# Substitutions in a Helical Minibinder Against a Terminase Small Subunit

A surface that mixes aromatic, aliphatic and charged side chains poses a chemical problem: a binder must cover the nonpolar groups while supplying partners for the polar groups it takes out of water. The site studied here was such a surface, on the terminase small subunit from Mannheimia, or possibly one domain of it.

Target sequence: MPRIRTETLTEKQEAFCIAYLECGNILKAYQSVNTGSMKPHSMRARASEMMNDYRVFNELKQLIRARKAKGERLPKFRKGSLMAEWLESNNLKNDP

Starting sequence of the 94-residue minibinder: GLLSEEQRRAYQRFLDESRQFNRAYDRLLESPDPERREKVRRFGRSGERRLRSLFSDAYDAIVRDPDDEYAYTRNLDRLKNAVRILLSFLQDLQ

Folding the sequences together gives this model.
Amino acid sequence: MPRIRTETLTEKQEAFCIAYLECGNILKAYQSVNTGSMKPHSMRARASEMMNDYRVFNELKQLIRARKAKGERLPKFRKGSLMAEWLESNNLKNDP
Amino acid sequence: GLLSEEQRRAYQRFLDESRQFNRAYDRLLESPDPERREKVRRFGRSGERRLRSLFSDAYDAIVRDPDDEYAYTRNLDRLKNAVRILLSFLQDLQ
Repeated sequence: MPRIRTETLTEKQEAFCIAYLECGNILKAYQSVNTGSMKPHSMRARASEMMNDYRVFNELKQLIRARKAKGERLPKFRKGSLMAEWLESNNLKNDP
Repeated sequence: GLLSEEQRRAYQRFLDESRQFNRAYDRLLESPDPERREKVRRFGRSGERRLRSLFSDAYDAIVRDPDDEYAYTRNLDRLKNAVRILLSFLQDLQ
């Protein structure tokens, strides 16, 4: 894919997926893998763009299914988020 | 006019992903299982809202900076990525 994505995304994307599954927060996860200084609105937009990548989404799905297979709990995801909706639709929410 | 070769490829990637989504969506709506049909319909409403917002954002981004020679391709690939994500979601409802 030419120049729309300018970094080595597999490494940064992997780190983002790990961070997102630890905290359940897209912005916090993006901050942990992005060391640059930027305004809060730009940070939120960049974090949303990180989630707008099918490789990120597919990696998150794989990691979540692996955690659920091991009986591990997931973080709380924001209501209305893509991830919260996906978990609900696939009956993958944490057990009571 | 005519799109550059790079712009045409970005548009084609978006169209190809959209066609795959539409075929999968139509197939799943034909499921004999009413519970699956309801899940697919609910997803369809949510996905349509998400895509409509993204189309609006892409249009605005392309027209806001006409001197940005990459705006068209960047935003078309952004839309293609969104459709591919929604297709992946949809396929998990099978």

All structures and binding outcomes described here were computed rather than measured. Each step was built on and compared with the parent sequence, meaning the best design up to that point. Substitutions always refer to the binder.

## Helix 3 and its helix 2 flank

Step 1 made S88T in helix 3, where binder Ser88 lay against target Phe57 and hydrogen-bonded to target Asn58 and Lys61. The S88T variant probably bound much less strongly, by the prediction, and could not be placed reliably. Threonine retains the hydroxyl, so its extra methyl group may have crowded the site or strained the helix.

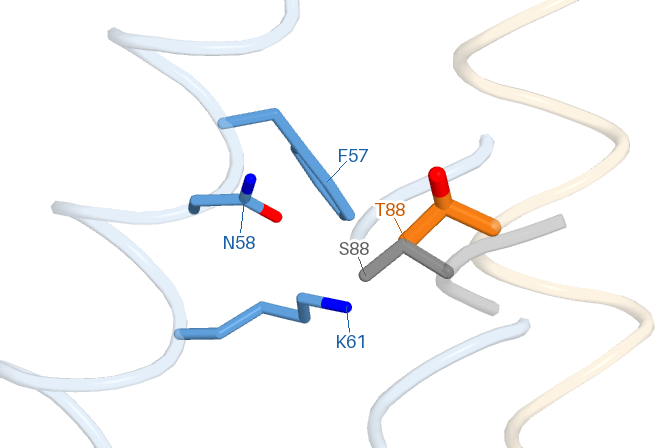
S88T beside target Phe57, Asn58 and Lys61, with the old side chain gray, the new one orange and target residues blue. Throughout, dashed lines are the polar contacts of just the one model drawn; the text follows the consensus of the predictions, so the two can differ.

Step 2 introduced F43L in helix 2, where binder Phe43 only grazed target Glu85. Given F43L, the model expected greatly diminished binding. The leucine brushed target Leu82, binder Lys39 gained packing against target Ser89, and binder Ser88 lost its packing against target Phe57. These small shifts did not explain so large a loss.

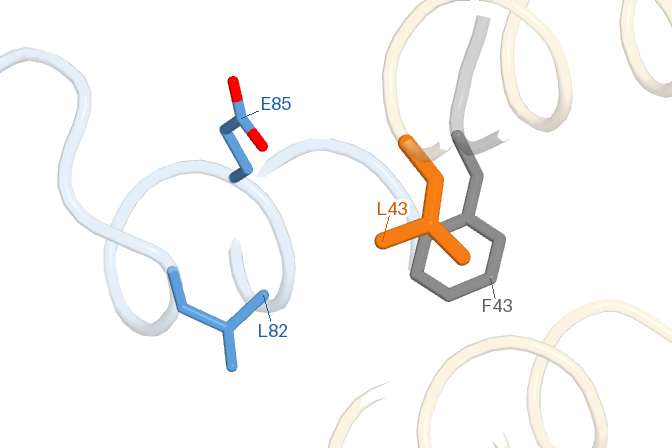
F43L with target Leu82 and Glu85.

Step 3 combined N81S, I85L and S88I. Binder Asn81 just reached target Asn52, Ile85 nestled among target Asn52, Asp53, Tyr54 and Phe57, and Ser88 made its two hydrogen bonds. According to the prediction, the trio made the binder far worse at holding the target. No dependable complex emerged. Loss of the serine hydroxyl and reshaping of the central isoleucine were both plausible causes.

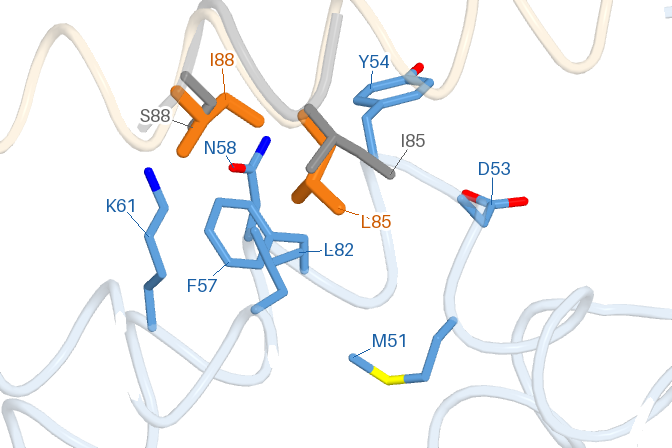
I85L and S88I laid onto the parent pose, near target Tyr54, Phe57, Asn58 and Lys61.

Step 4 made R50E, R84Y and F89Y. Binder Arg50, in helix 2, paired with target Glu85, hydrogen-bonded to the target Gly80 backbone and rested on target Leu82. Binder Arg84 packed and hydrogen-bonded with target Tyr54, while Phe89 sat among target Phe57, Leu82, Glu85, Trp86 and Ser89. This variant was predicted to bind much less strongly, with no settled position. Glutamate may have repelled target Glu85, or the hydroxyl added at binder position 89 may have suited a largely nonpolar pocket poorly.

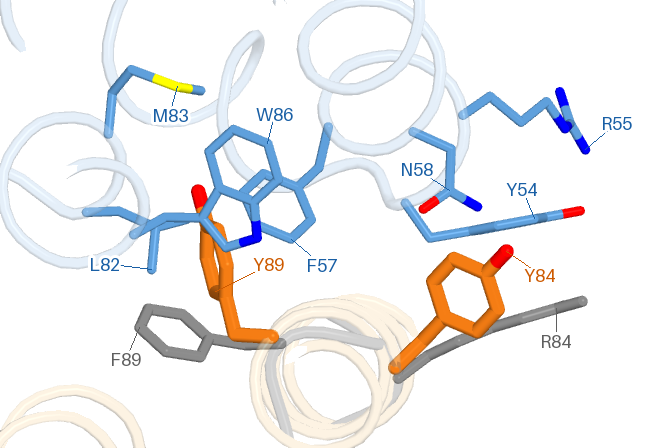
F89Y and R84Y laid onto the parent pose, near target Tyr54, Phe57, Leu82 and Trp86.

Step 5 tested K39A in helix 2, where binder Lys39 hydrogen-bonded to the backbone of target Ser89. Given K39A, the model expected sharply diminished binding and left the arrangement uncertain. Alanine has neither the reach nor the amino group for that bond, suggesting that the lysine secured this edge of the interface.

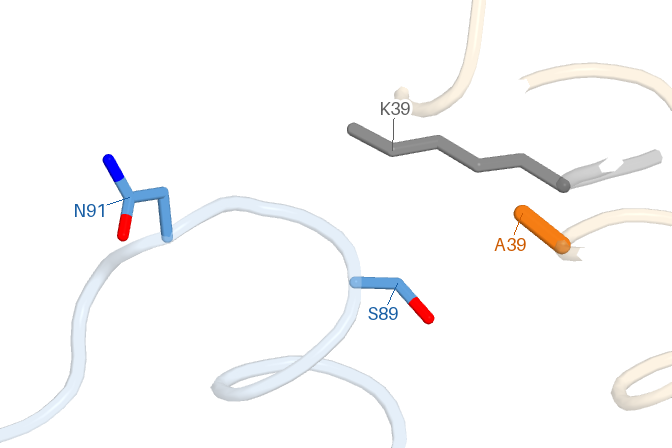
K39A with target Ser89 and Asn91.

Step 6 joined R50T, S88V and D92Q. Binder Arg50 paired with target Glu85, Ser88 bonded to target Asn58 and Lys61, and Asp92 formed a salt bridge with target Lys61 and a hydrogen bond with target Trp86. By the prediction, these substitutions made the binder far worse at holding the target. No clear docking resulted, perhaps because two charges and a hydroxyl were removed together.

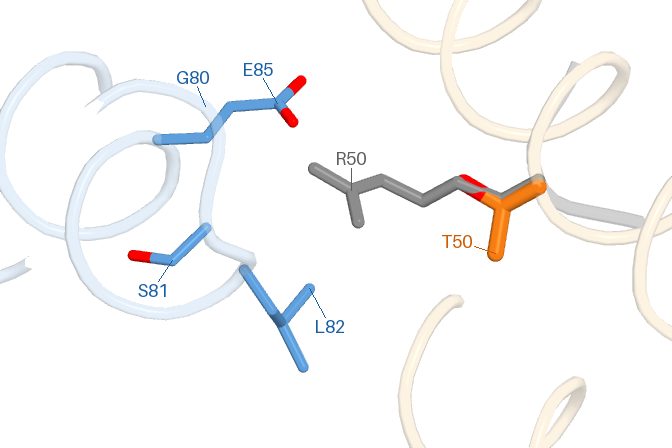
R50T laid onto the parent pose, beside target Gly80, Ser81, Leu82 and Glu85.

Step 7 made N81L in helix 3, where binder Asn81 had only marginal contact with target Asn52. The N81L variant probably bound much less strongly in the model, which could not position it with confidence. The old contact hardly accounted for this, although leucine may have been a poor match for the polar target loop nearby.

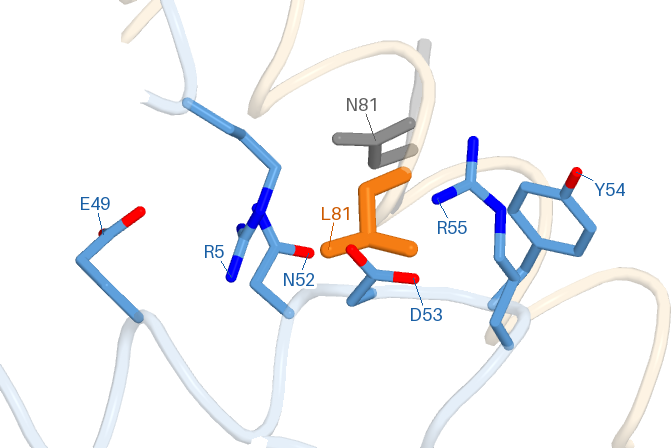
N81L laid onto the parent pose, near target Asn52, Asp53 and Tyr54.

## The rim from target Glu49 to Tyr54

Step 8 combined T73Q, R78K and L93W in helix 3. Binder Thr73 had no lasting target contact, Arg78 paired with target Glu49 and made a backbone hydrogen bond with target Asn52, and Leu93 skimmed target Ser89. Given these substitutions, the model expected essentially unaltered binding, and the parent sequence stayed.

The lysine kept the salt bridge, the tryptophan packed and hydrogen-bonded with target Ser89, and the glutamine remained free. Binder Asn81 gained contacts with target Asp53 and Tyr54, as did binder Ile85 with target Leu82. However, binder Ser46 and Arg50 lost their bonds to target Glu85, and Arg50 its bond to target Gly80. Gains along helix 3 apparently offset losses along helix 2.

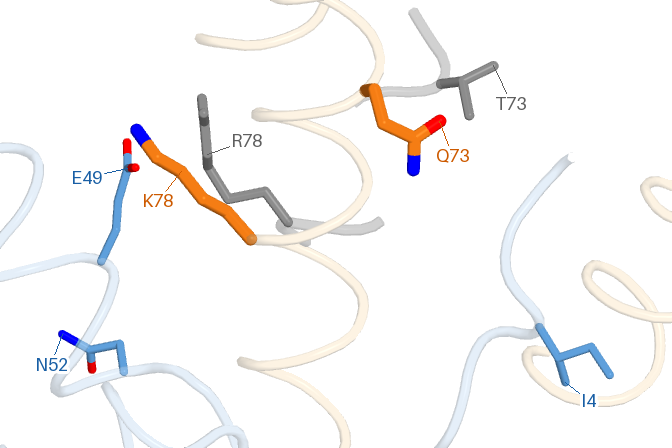
R78K and T73Q with target Ile4, Glu49 and Asn52.

Step 9 made K39H, R78F and I85L, replacing the binder's contacts to the target Ser89 backbone, to target Glu49, and to the patch around target Tyr54 and Phe57. According to the prediction, this made the binder far worse at holding the target. The complex was poorly defined. Phenylalanine cannot form a salt bridge and histidine is shorter than lysine, but no single cause was isolated.

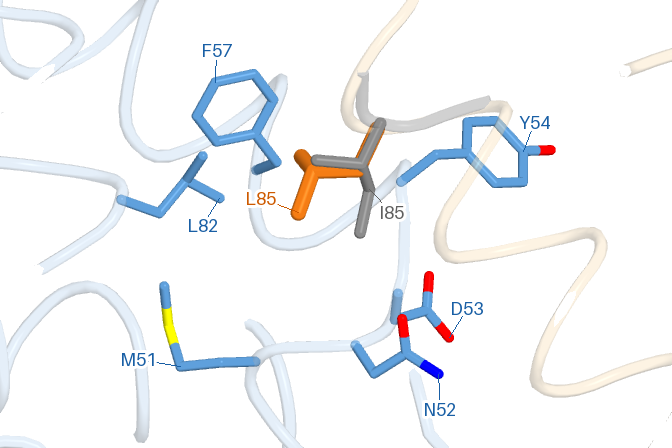
I85L laid onto the parent pose, near target Asn52, Asp53, Tyr54 and Phe57.

Step 10 introduced R64A in helix 2 with A82L and R84L in helix 3. Binder Arg64 lay clear of the target, Ala82 made a backbone hydrogen bond with target Asn52, and Arg84 packed and hydrogen-bonded with target Tyr54. This variant was predicted to bind more strongly and became the parent sequence.

Binder Leu84 still covered target Tyr54, binder Leu82 lightly touched target Leu82, and binder Ala64 made no contact. Binder Asn81 gained a hydrogen bond to the target Tyr54 backbone, Ile85 reached target Leu82, and Lys39 packed against target Ser89. Binder Arg78, Ile85 and Ser88 gave up contacts with target Asn52, Asp53 and Phe57, respectively. Added nonpolar coverage may have helped, though the substitutions were not tested separately.

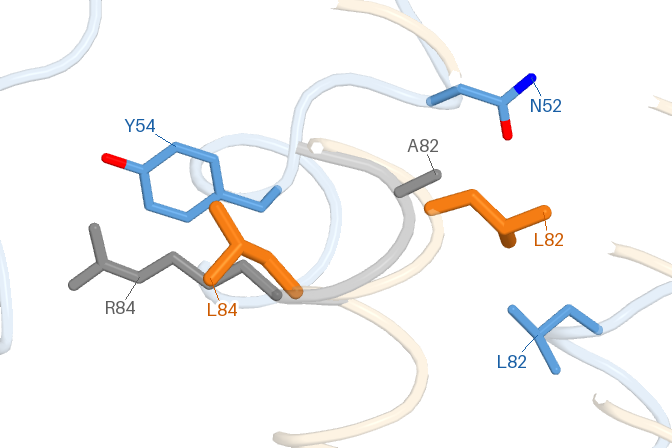
R84L and A82L with target Asn52, Tyr54 and Leu82.

Step 11 made R74N, R78Q and L93R. In the new parent sequence, both binder arginines only grazed target Glu49, and Leu93 skimmed target Ser89. Given this set, the model expected greatly diminished binding and found no reliable placement. Even loosely engaged arginines may have attracted the glutamate, though the new charge at binder position 93 could also have interfered.

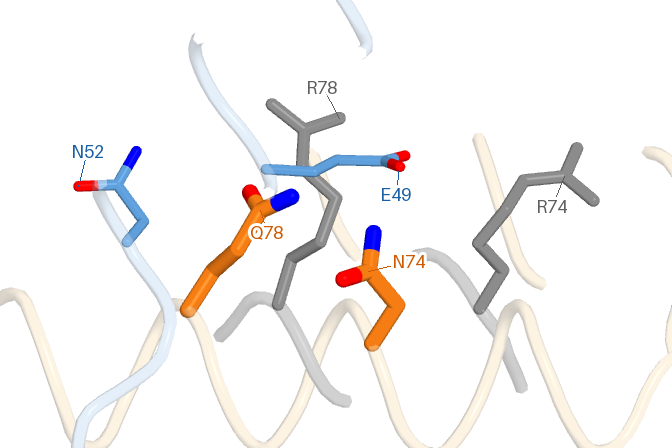
R78Q and R74N laid onto the parent pose, beside target Glu49 and Asn52.

## Helix 2 and the periphery

Step 12 applied F43L to this parent sequence, in which binder Phe43 still only grazed target Glu85. According to the prediction, F43L made the binder better at holding the target, and it was carried forward.

The leucine also made little contact. Binder Leu82 packed against target Leu82 in place of binder Leu86, and binder Phe89 gained packing against target Phe57. Binder Lys39 lost its packing against target Ser89, and Ser88 its bond to target Asn58. The contrast with step 2 suggested an indirect effect that depended on the substitutions from step 10.

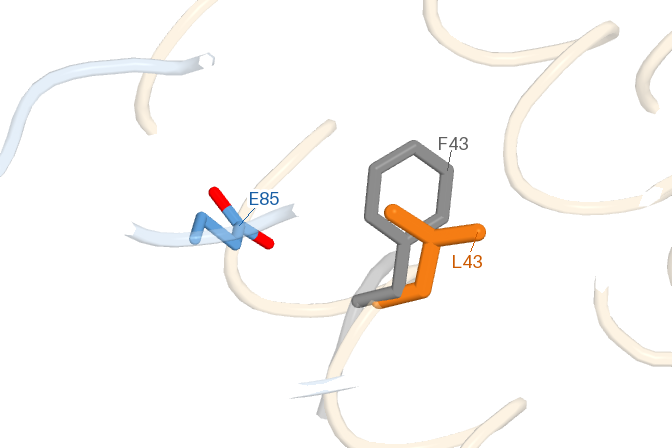
F43L beside target Glu85.

Step 13 combined A10L in helix 1 with T73K and R78I in helix 3. Of the old binder residues, only Arg78 approached the target, at Glu49. The variant probably bound much less strongly, as modelled, and its orientation was unresolved. Another loss of positive charge at binder position 78 was a possible cause, though the other two substitutions could not be excluded.

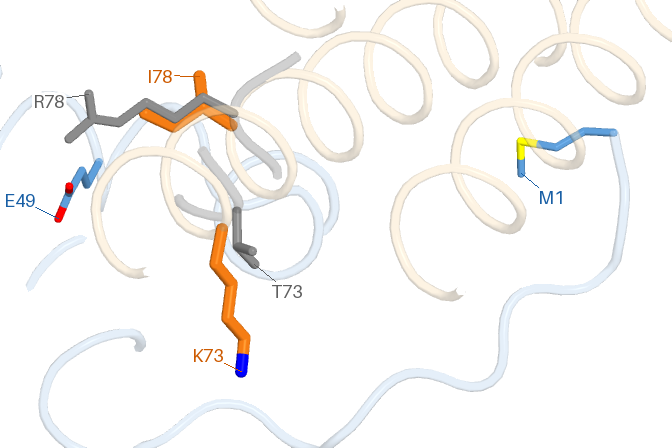
R78I and T73K with target Met1 and Glu49.

Step 14 made S46V, L82F and S88D. Binder Ser46 hydrogen-bonded to target Glu85, binder Leu82 rested on target Leu82, and binder Ser88 bonded to target Lys61. Given these substitutions, the model expected severely diminished binding.

The valine packed against target Leu82 and Glu85, the phenylalanine against target Asn52 and Leu82, and the aspartate paired with target Lys61. The binder shifted, however. Its Arg42 took up target Glu85 and its Lys39 met target Ser89, while its Arg50 lost target Gly80, Leu82 and Glu85. The new contacts apparently did not repay the disruption of that network.

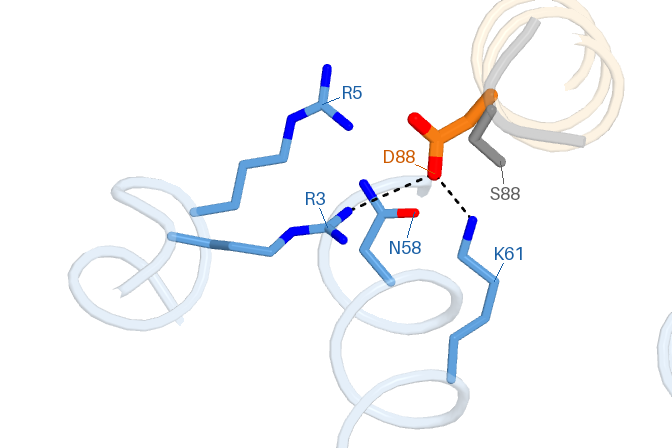
S88D with target Arg3, Arg5, Asn58 and Lys61.

Step 15 tested D77N in helix 3, where binder Asp77 had no persistent target contact. By the prediction, D77N made the binder worse at holding the target. The asparagine also stayed unengaged, but binder Leu82 and Ile85 both lost their packing against target Leu82. Removing the charge may have subtly changed how the helix sat.

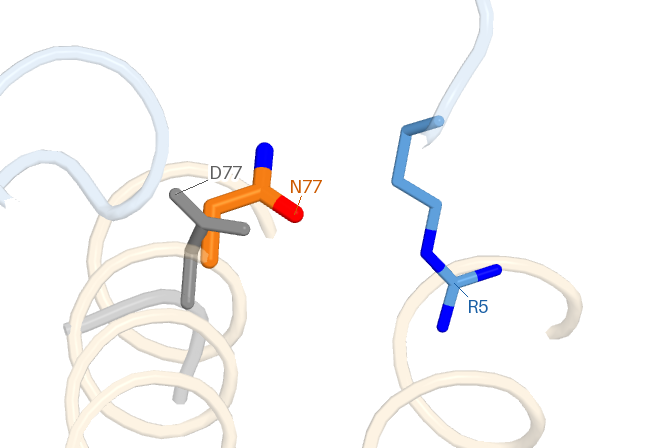
D77N with target Arg5.

Step 16 made F55Q in helix 2, where binder Phe55 did not steadily touch the target. The F55Q variant was predicted to bind much less strongly, without a trustworthy docking geometry. Interface contacts offered no explanation, but the ring may have supported the binder's own fold.

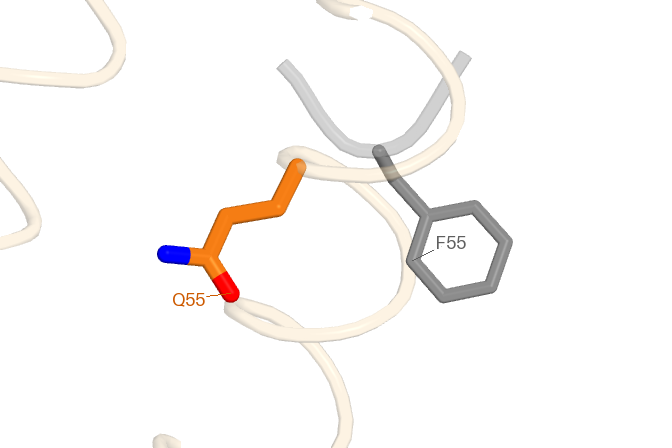
F55Q, with no target residue close enough to be drawn.

## Helix 3 against target Phe57 and Trp86

Step 17 joined Y70E, D77N and F89M. Binder Tyr70 and Asp77 had no stable target contacts, while Phe89 lay among target Phe57, Leu82 and Trp86. Given this combination, the model expected improved binding, and the variant became the parent sequence.

The methionine kept all three contacts and added target Glu85, while the other two new residues stayed unengaged. Binder Lys39 regained packing against target Ser89 and Ser88 its bond to target Asn58, although binder Leu82 and Ile85 again left target Leu82. Since D77N alone had been unfavorable, the gain likely involved F89M, Y70E or the combination. A flexible methionine may have conformed better to the pocket than a rigid ring.

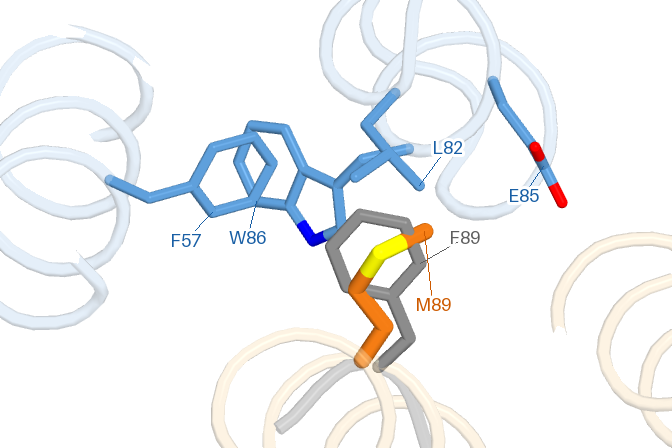
F89M among target Phe57, Leu82, Glu85 and Trp86.

Step 18 made N81T, I85Q and S88N. Binder Asn81 now packed against target Asn52 and Asp53 and bonded to the target Tyr54 backbone. Binder Ile85 covered target Asn52, Tyr54 and Phe57, and Ser88 bonded to target Asn58 and Lys61. According to the prediction, the set made the binder far worse at holding the target. No convincing complex formed, perhaps because a polar amide faced the aromatic patch while both flanking hydrogen-bonding groups changed shape.

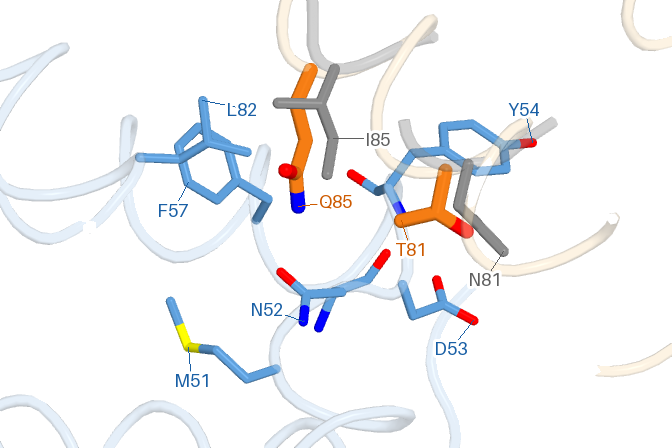
I85Q and N81T laid onto the parent pose, near target Asn52, Asp53, Tyr54 and Phe57.

Step 19 combined R78K, L86F and D92H. Binder Arg78 paired with target Glu49, Leu86 brushed target Leu82, and Asp92 engaged target Lys61 and Trp86. This variant probably bound much less strongly in the model, and its placement was uncertain. Because R78K had been tolerated among the substitutions of step 8, the lost carboxylate or the bulkier phenylalanine seemed likelier causes.

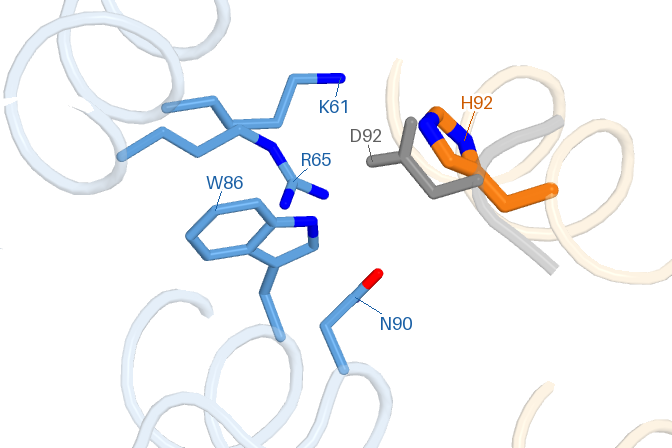
D92H with target Lys61, Arg65, Trp86 and Asn90.

## What this target wants from a binder

The best design came from step 17 and carried F43L, R64A, Y70E, D77N, A82L, R84L and F89M. It was predicted to bind far better than the starting design, through a confidently modelled interface.

Final sequence: GLLSEEQRRAYQRFLDESRQFNRAYDRLLESPDPERREKVRRLGRSGERRLRSLFSDAYDAIVADPDDEEAYTRNLNRLKNLVLILLSMLQDLQ

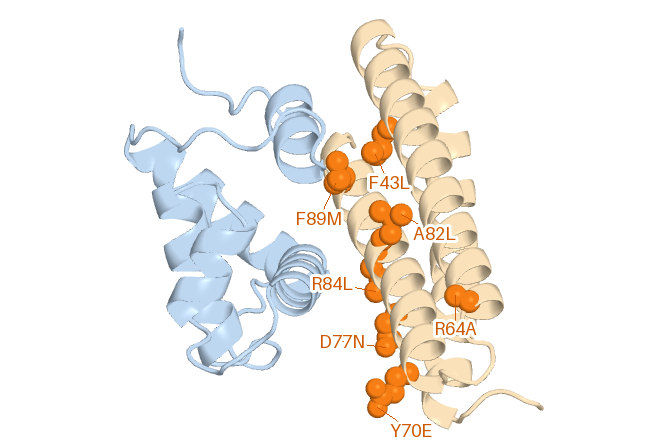
The final complex, with the target pale blue, the binder pale orange and side chains that differ from the start as orange spheres.

The predictions favored a nonpolar center on binder helix 3: Leu84 on target Tyr54, Ile85 against target Tyr54 and Phe57, and Met89 among target Phe57, Leu82 and Trp86. Beside it they favored compact polar binder residues, with Asn81 at the target Tyr54 backbone, Ser88 at target Asn58 and Lys61, and acidic Asp92 at target Lys61 and Trp86.

At the rim, the favored design set basic Arg74 and Arg78 against target Glu49, Arg50 and the Ser46 hydroxyl against target Glu85, and the long Lys39 side chain against the target Ser89 backbone.

The predictions disfavored shortening binder Lys39, making position 81 hydrophobic, enlarging Ser88 or making Phe55 polar. Variants that replaced binder Ile85 or removed the charge at position 50, 78 or 92 also fared poorly, though always alongside other substitutions. Leucine at binder position 43 was favored only after the substitutions of step 10, so even a residue with little target contact had to be judged in its own sequence background.